# Side-chain replacements in an antibody against a bacterial ferredoxin

The target was the ferredoxin subunit of bifunctional 3-phenylpropionate/cinnamic acid dioxygenase.

Target sequence: MGKIKVLNIDDLDNNQSKVINVEDKEIAVFNVDGEFFAIDDKCSHADESLSEGEVYDCKVECPAHGAEFDLKTGEALTPPASKGVTCYKTTTDENSIYIEVEKDA

Starting antibody Fv, numbered sequentially along each chain: VH: QVQLVQSGAEVKKPGASVKVSCKASGYTYTYAIMHWVRQAPGQGLEWMGYIKMWSDHASYHQNFKDRVTMTRDTSISTAYMELSRLRSDDTAVYYCARVDLDEGGEPTKLIWGQGTTVTVSS VL: DIVMSQSPSSLSASVGDRVTITCKSSQSLYSSKYGVNQLAWYQQKPGKSPKLLIYWGTSLESGVPDRFSGSGSGTDFTLTISSLQPEDFATYYCQQEKVKMTFGQGTKLEIK

Co-folded model of the target and the binder:
Amino acid sequence: MGKIKVLNIDDLDNNQSKVINVEDKEIAVFNVDGEFFAIDDKCSHADESLSEGEVYDCKVECPAHGAEFDLKTGEALTPPASKGVTCYKTTTDENSIYIEVEKDA
Amino acid sequence: QVQLVQSGAEVKKPGASVKVSCKASGYTYTYAIMHWVRQAPGQGLEWMGYIKMWSDHASYHQNFKDRVTMTRDTSISTAYMELSRLRSDDTAVYYCARVDLDEGGEPTKLIWGQGTTVTVSS
Amino acid sequence: DIVMSQSPSSLSASVGDRVTITCKSSQSLYSSKYGVNQLAWYQQKPGKSPKLLIYWGTSLESGVPDRFSGSGSGTDFTLTISSLQPEDFATYYCQQEKVKMTFGQGTKLEIK
């Protein structure tokens, strides 16, 4: 529910990603040609870090066995993943990247 | 029961390119990953990258990214690895190694091709 | 990349000896999803493709003699040959399959 500052824009260069921790959630934040996307860092198939995966066509490839996730929605696009990951809304101002995170149940 | 058969040995001069094929036969699943691994004489195994056989996207190790291209032709169950601007230290045996993803999406064990010897000499 | 460090680089032993080879990874290879370590051991003889011996850290591949065993967890793994046979002359590799693929540098085992 809340908007949380997670990074300075200068901390995340084009085509780079970082893992952040917000309220015990590990979230991967991606810079894709100046647009920012945020999803759960753990691949739903293999528990591997998506921030370490290759990004192309606005999707990320899990480094374990190549499952692809849509950066805009968190949807699993290919096997072996059958279940998406949580996608977080991102916003920016001149200096900062923010995400919207729901509190845990 | 999957078998991988690779193309035959190649002799190349520095600066040329080589394209190695790897054909899968036997029972396979719709989704598979083909890895390429090489081994220089007397050296260890070096991972070069992989291609997902359901897509034309390949993922390359940084050391090969600017010289390697991995492709596939699903109609004949074949993967290809092309290495350009060959140097003498590219002399190696090149292996394909395949993992299938079963009906449940779980990876099977890695199956190796027989290897393709590429010799680069001036 | 997950770095795999094998030890020793080479080893000479006699038939009947117990041989151990170690492998350390730069990151844990434990998969909570599968409850196993994603570490394999391979044997390779000259001119041949690698042959799988041990998968998931400790599981013996079908058709592999039970003198081969794998142990360890997390970042530290050991391959043991309990009673060395003449056909065990080969190079041995550990390999992680948790993040893409990385091999140890190999251990050459020579029979005295």

Every structure and change in binding described here was predicted, and none was measured.

## Trial 1: heavy-chain Y50F and P107A

Y50F with P107A was predicted to bind more weakly than the start, which remained the incumbent. Y50 in CDR-H2 had hydrogen-bonded to target E61, and P107 in CDR-H3 had rested against target H65. Phenylalanine lacks the bonding hydroxyl, a plausible cost, but the variant could not be placed reliably.

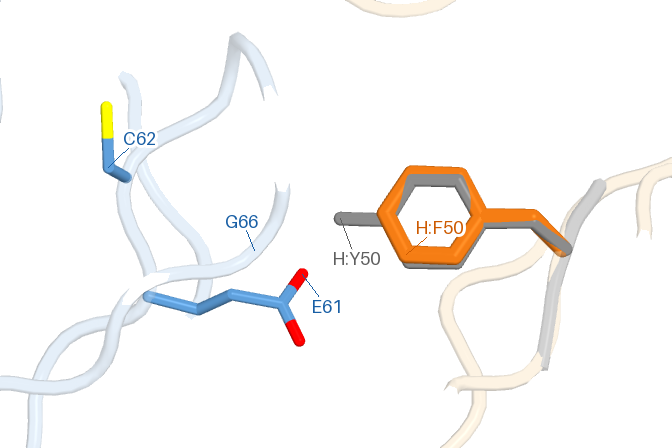
Heavy-chain Y50F near target E61, with the old side chain gray, the new one orange and target residues blue. Only one of the repeated predictions is pictured each time, with dashes for its possible hydrogen bonds; a bond that most other predictions lack is treated as absent in the text.

## Trial 2: heavy-chain S55T and H57I

These CDR-H2 replacements underperformed in silico. S55 had grazed target E68, while H57 had hydrogen-bonded to target E54 and leaned on Y56. An isoleucine side chain cannot form that bond, although the new structure was too uncertain to confirm this explanation.

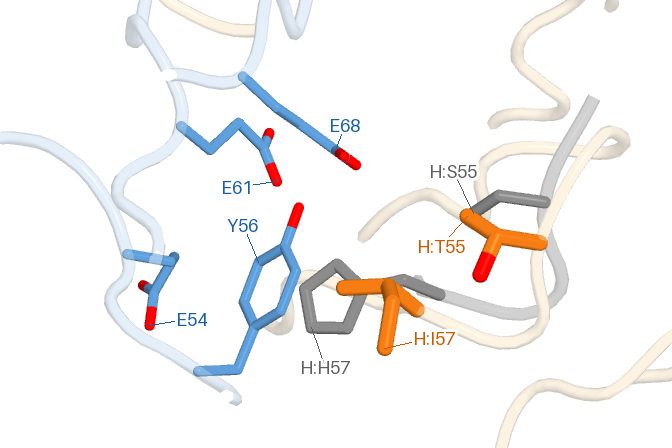
Heavy-chain H57I and S55T near target E54, Y56 and E68.

## Trial 3: heavy-chain D102Y and light-chain K33Y

The two tyrosines improved predicted binding and were carried forward. In CDR-L1, Y33 traded lysine's hydrogen bond to the target H45 backbone for packing against target S44 and H45. In CDR-H3, Y102 brushed target P79 and P80, where aspartate had made no lasting contact. Added packing, or less negative charge near an acidic target, may have outweighed the loss of light-chain Y34's hydrogen bond to target H45.

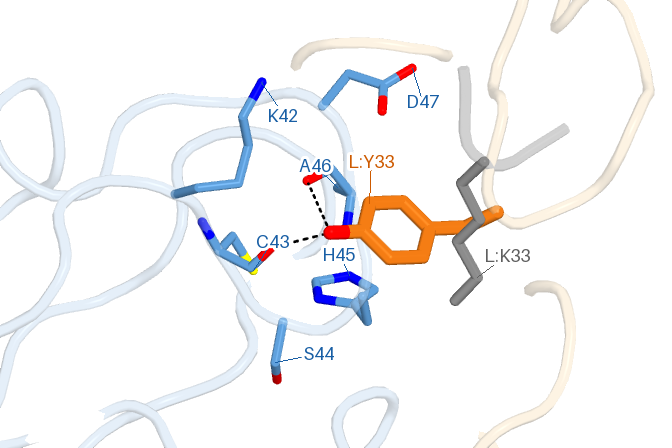
Light-chain K33Y near target S44 and H45.

## Trial 4: light-chain S31D and M101P

S31D with M101P was computed to be favorable and became the incumbent. The contacts did not readily explain why. D31 in CDR-L1 put a negative charge beside target D47, and neither residue at CDR-L3 position 101 held a target contact. Proline may have shaped its loop, but neither replacement was tested alone.

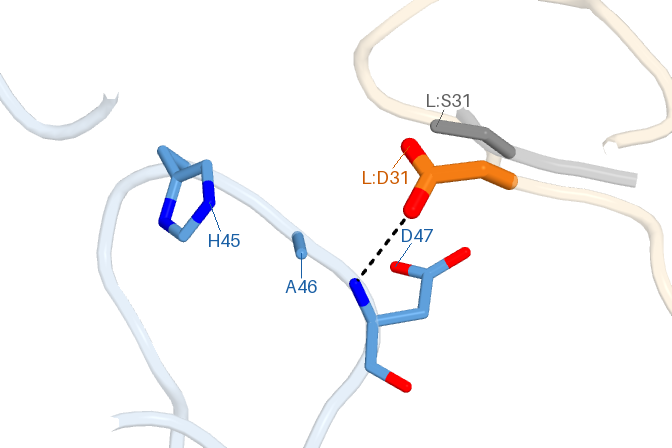
Light-chain S31D near target A46 and D47.

## Trial 5: light-chain D31R and Y33L

Predicted binding was essentially unchanged by this pair, so the incumbent stayed. R31 replaced the like-charge pairing with salt bridges to target D47 and E48, and L33 preserved packing against target H45. However, light-chain S32 lost its hydrogen bonds to target D47, perhaps cancelling the gain.

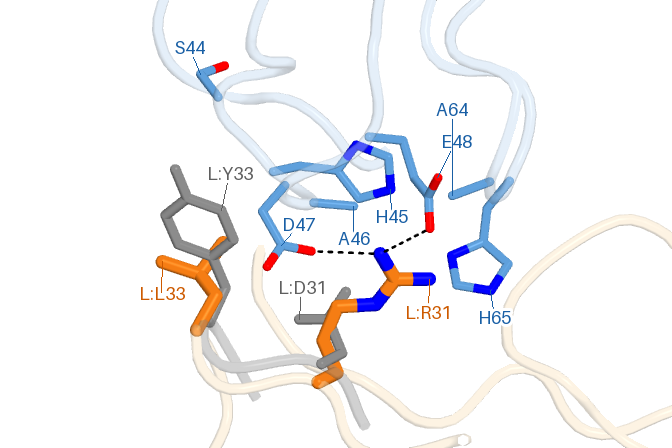
Light-chain D31R and Y33L near target H45, D47 and E48.

## Trial 6: light-chain D31K and Y33K

Lysines at these positions reduced predicted binding. Unlike arginine, K31 formed no salt bridge and only skimmed target H45. K33 hydrogen-bonded to the target S44 backbone but gave up the H45 packing that tyrosine and leucine had supplied. Positive charge alone appeared insufficient.

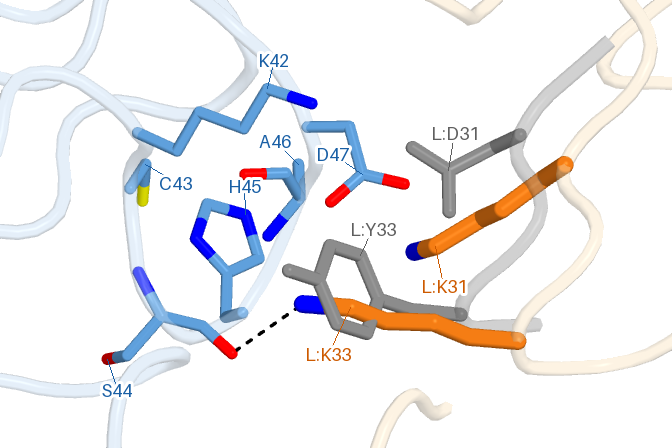
Light-chain Y33K and D31K near target S44, H45 and D47.

## Trial 7: light-chain Q38N and V99K

Q38N with V99K roughly matched the incumbent in silico and was not kept. In CDR-L3, K99 exchanged valine's contact with target P63 for a salt bridge to target E48. Possibly offsetting this, the shorter N38 in CDR-L1 lost the hydrogen bond to target H65, and light-chain S32 lost its bonds to target D47.

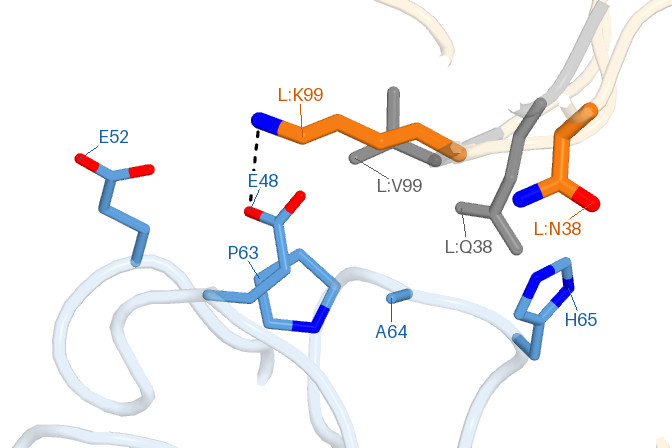
Light-chain V99K and Q38N near target E48, P63 and H65.

## Trial 8: heavy-chain S59D and light-chain K98P

This combination was computed to be unfavorable. In CDR-H2, S59's hydrogen bond to target E54 gave way to a pairing of negative charges. In CDR-L3, P98 met target A64 but sacrificed lysine's salt bridge to target E48. Both replacements probably suited these acidic partners less well.

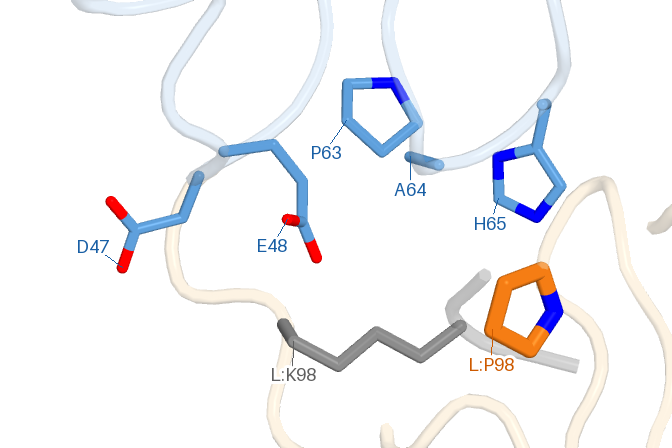
Light-chain K98P near target E48 and A64.

## Trial 9: heavy-chain Y31R and S59Y

Y31R with S59Y underperformed the incumbent in silico. The Y31 ring in CDR-H1 had covered target T78 and P79, whereas arginine retained only P79. The bulky Y59 lost serine's hydrogen bond to target E54, suggesting that a hydroxyl there also needed the appropriate reach.

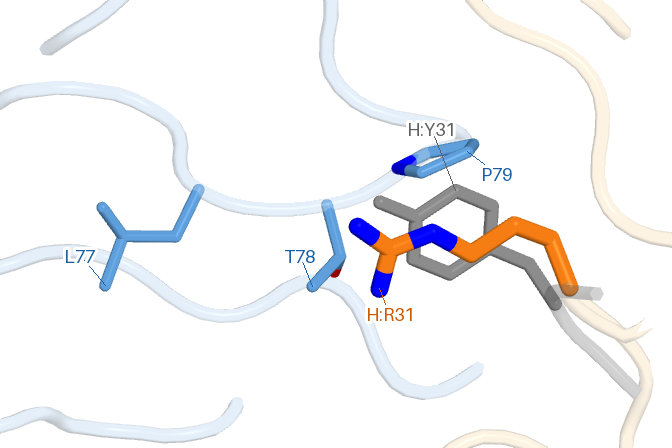
Heavy-chain Y31R near target T78 and P79.

## Trial 10: heavy-chain E103N and light-chain K100R

These replacements left predicted binding about the same and were set aside. In CDR-H3, E103's packing against target P79 and S82 loosened to glancing contact. In CDR-L3, R100 kept the positive charge but lost the salt bridge to target E54. New CDR-L1 packing against target S44 and A46 may have compensated.

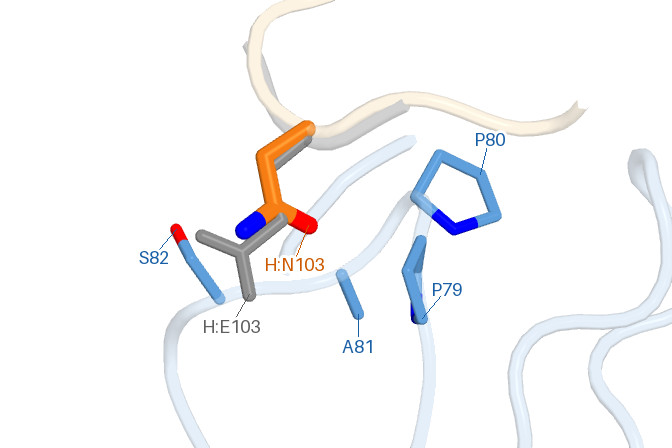
Heavy-chain E103N near target P79, P80 and S82.

## Trial 11: heavy-chain S55V and E106P

S55V with E106P was predicted to bind more tightly and became the incumbent. V55 lightly touched target Y56 and K59, as well as the E68 that serine had grazed. P106 in CDR-H3 just reached target H65, where glutamate had held no contact. The benefit may have been indirect, since heavy-chain W54 gained a hydrogen bond to target E68 and heavy-chain P107 settled against target H65.

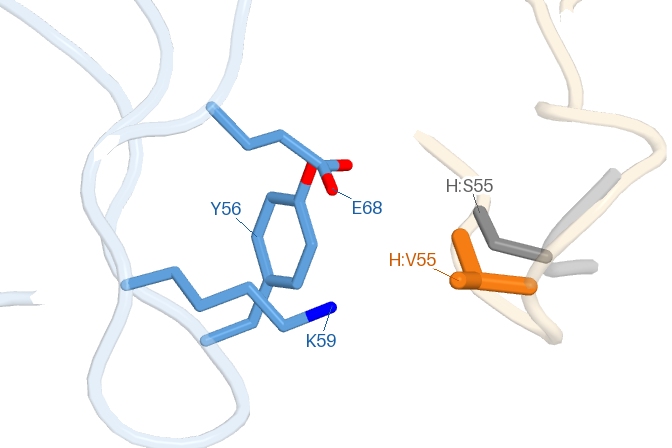
Heavy-chain S55V near target Y56, K59 and E68.

## Trial 12: heavy-chain L101V and light-chain Q38Y

Predicted binding was sharply reduced by this pair. L101 in CDR-H3 had spanned target G66 and P80, but the shorter valine kept only P80. Y38 lay against target H65 at the expense of glutamine's hydrogen bond, which in this incumbent went to the target A64 backbone. Either loss could have mattered.

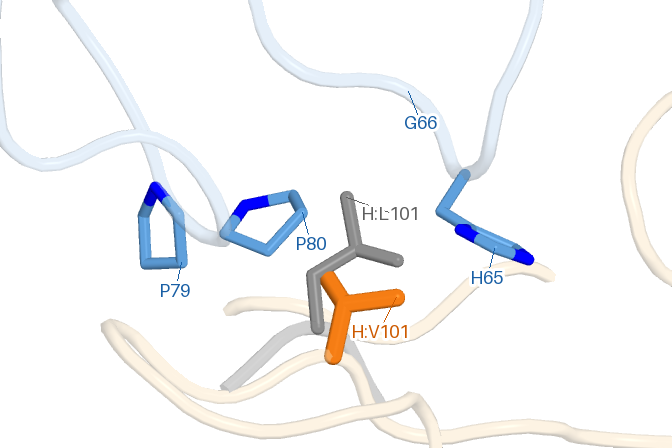
Heavy-chain L101V near target G66 and P80.

## Trial 13: light-chain S32Y and V99K

S32Y with V99K was computed to be strongly unfavorable. Y32 lost serine's hydrogen bonds to target D47 and found no other partner. K99 again bridged to target E48, surrendering valine's packing against target E61, P63 and G66 and its backbone bond to P63. V99K had been tolerated in trial 7, which cast suspicion on S32Y, although the backgrounds differed.

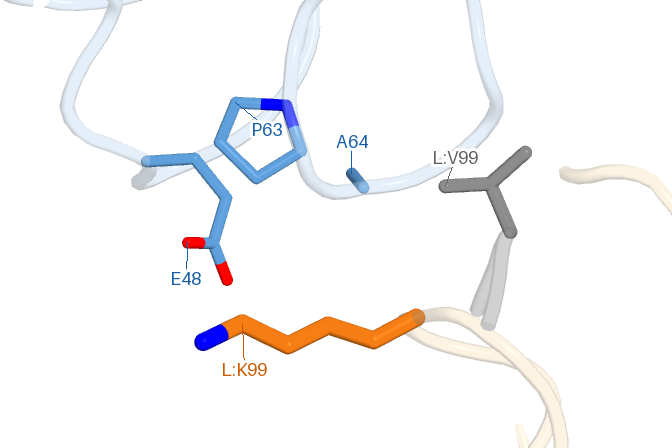
Light-chain V99K near target E48 and P63, with the old binder overlaid on the new pose.

## Trial 14: heavy-chain K52T and light-chain Y30R

This variant was predicted to bind far more weakly. K52 in CDR-H2 had formed salt bridges with target E61 and E68 and hydrogen bonds with target Y56 and the G66 backbone. Short, neutral threonine merely grazed Y56. That seemed the likelier cause, since Y30R in CDR-L1 gave up only a faint contact with target D47.

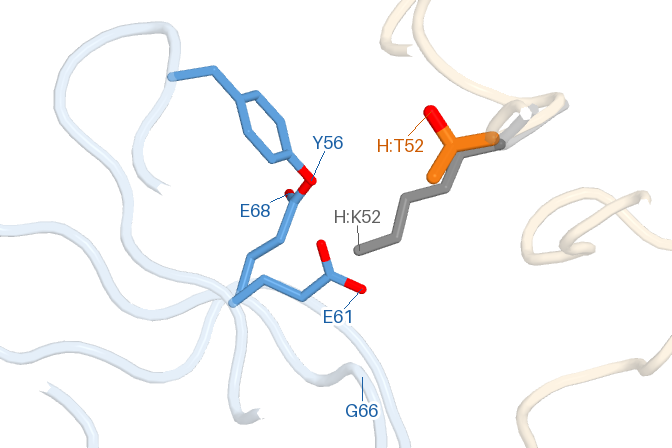
Heavy-chain K52T near target Y56, E61, G66 and E68.

## Trial 15: heavy-chain W54K and light-chain S32K

The paired lysines underperformed in silico. W54 in CDR-H2 had lain against target E68 and T78 and hydrogen-bonded to E68, while K54 held no contact. K32 touched target D47 without serine's hydrogen bonds. Even beside acidic residues, fit apparently counted for more than charge.

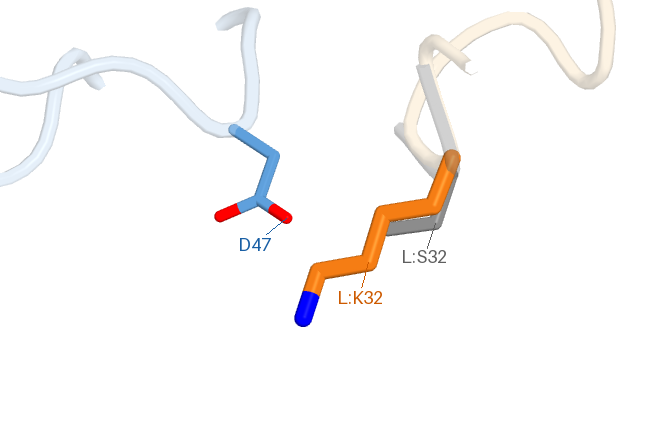
Light-chain S32K near target D47.

## Trial 16: heavy-chain L101F and light-chain Y34R

L101F with Y34R reduced predicted binding. F101 contacted target H65, P79 and P80 but lost leucine's contact with G66. In CDR-L1, R34 only brushed target H45, where tyrosine had packed. The added aromatic surface in one loop may not have repaid its loss in the other.

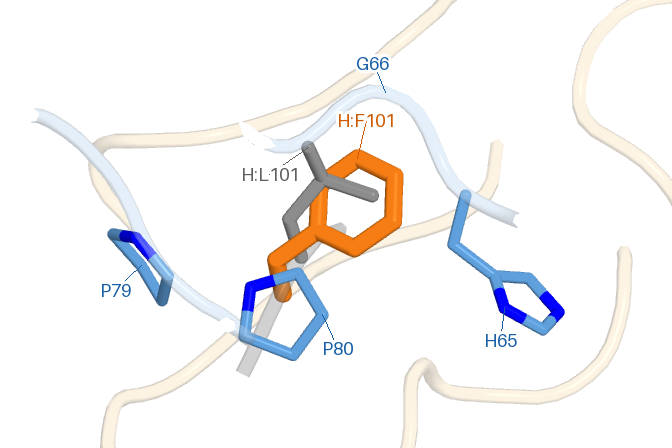
Heavy-chain L101F near target H65, G66, P79 and P80.

## Trial 17: heavy-chain L101V and light-chain L29Y

This pair fell far below the incumbent in silico. V101 met target P79 and P80 but again missed G66. Neither residue at light-chain position 29 held a target contact, yet light-chain S32 lost its backbone bond to target D47, suggesting a disturbed CDR-L1. Both L101V variants fared very poorly, though neither isolated that replacement.

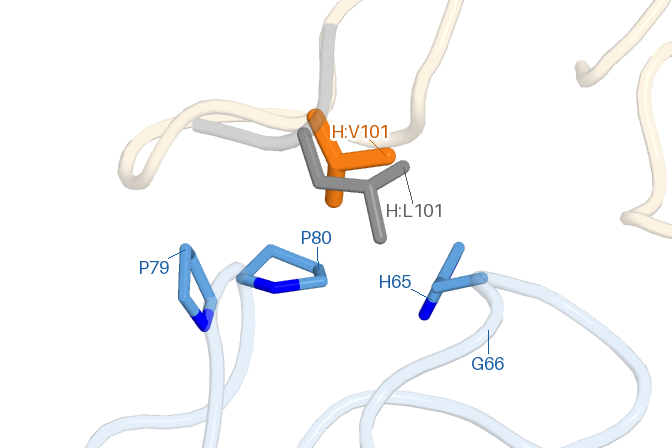
Heavy-chain L101V near target G66, P79 and P80.

## Trial 18: light-chain K98Y and K100P

These CDR-L3 replacements greatly reduced predicted binding. K98 and K100 had formed salt bridges with target E48 and E54, respectively. Y98 rested against target A64 and H65, while P100 had no lasting partner. Packing probably could not replace both charge pairs, and proline may also have distorted the loop.

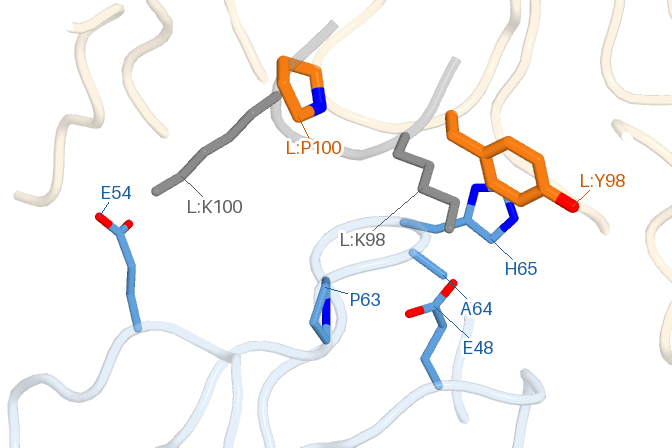
Light-chain K98Y and K100P near target E48, E54, A64 and H65.

## The final design and what the target favored

The best design came from trial 11 and was predicted to bind far more tightly than the start. It carried heavy-chain S55V, D102Y and E106P with light-chain S31D, K33Y and M101P.

Final sequence: VH: QVQLVQSGAEVKKPGASVKVSCKASGYTYTYAIMHWVRQAPGQGLEWMGYIKMWVDHASYHQNFKDRVTMTRDTSISTAYMELSRLRSDDTAVYYCARVDLYEGGPPTKLIWGQGTTVTVSS VL: DIVMSQSPSSLSASVGDRVTITCKSSQSLYDSYYGVNQLAWYQQKPGKSPKLLIYWGTSLESGVPDRFSGSGSGTDFTLTISSLQPEDFATYYCQQEKVKPTFGQGTKLEIK

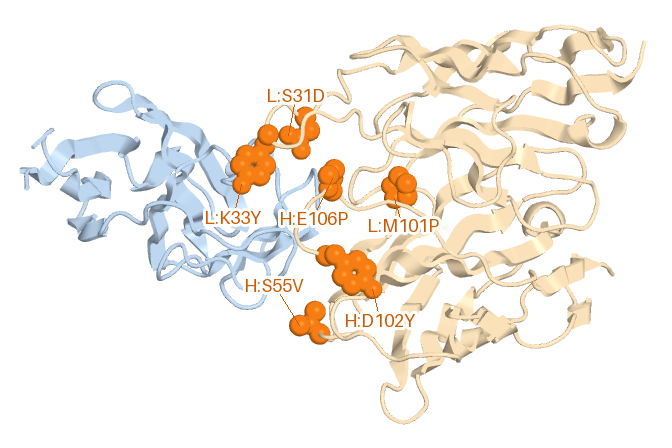
The final complex, with the target pale blue, the binder pale orange and side chains that differ from the start as orange spheres.

Because replacements came in pairs, preferences at single positions remained inferences. Opposite the target's acidic residues, the predictions favored well-placed lysines: heavy-chain K52 for target E61 and E68, and light-chain K98 and K100 for target E48 and E54. They also favored hydrogen-bonding side chains: heavy-chain Y50 for target E61, heavy-chain H57 and S59 for target E54, and the small light-chain S32 for target D47.

For packing, they favored aromatic heavy-chain Y31 and W54 around target T78, light-chain Y33 and Y34 against target H45, and leucine at heavy-chain 101 across target G66 and P80. Prolines accompanied gains where they replaced residues without lasting target contacts, and losses where they displaced salt bridges. The predictions argued against shortening heavy-chain K52 or L101, enlarging light-chain S32 or heavy-chain S59, and adding positive charge at the cost of existing packing or hydrogen bonds.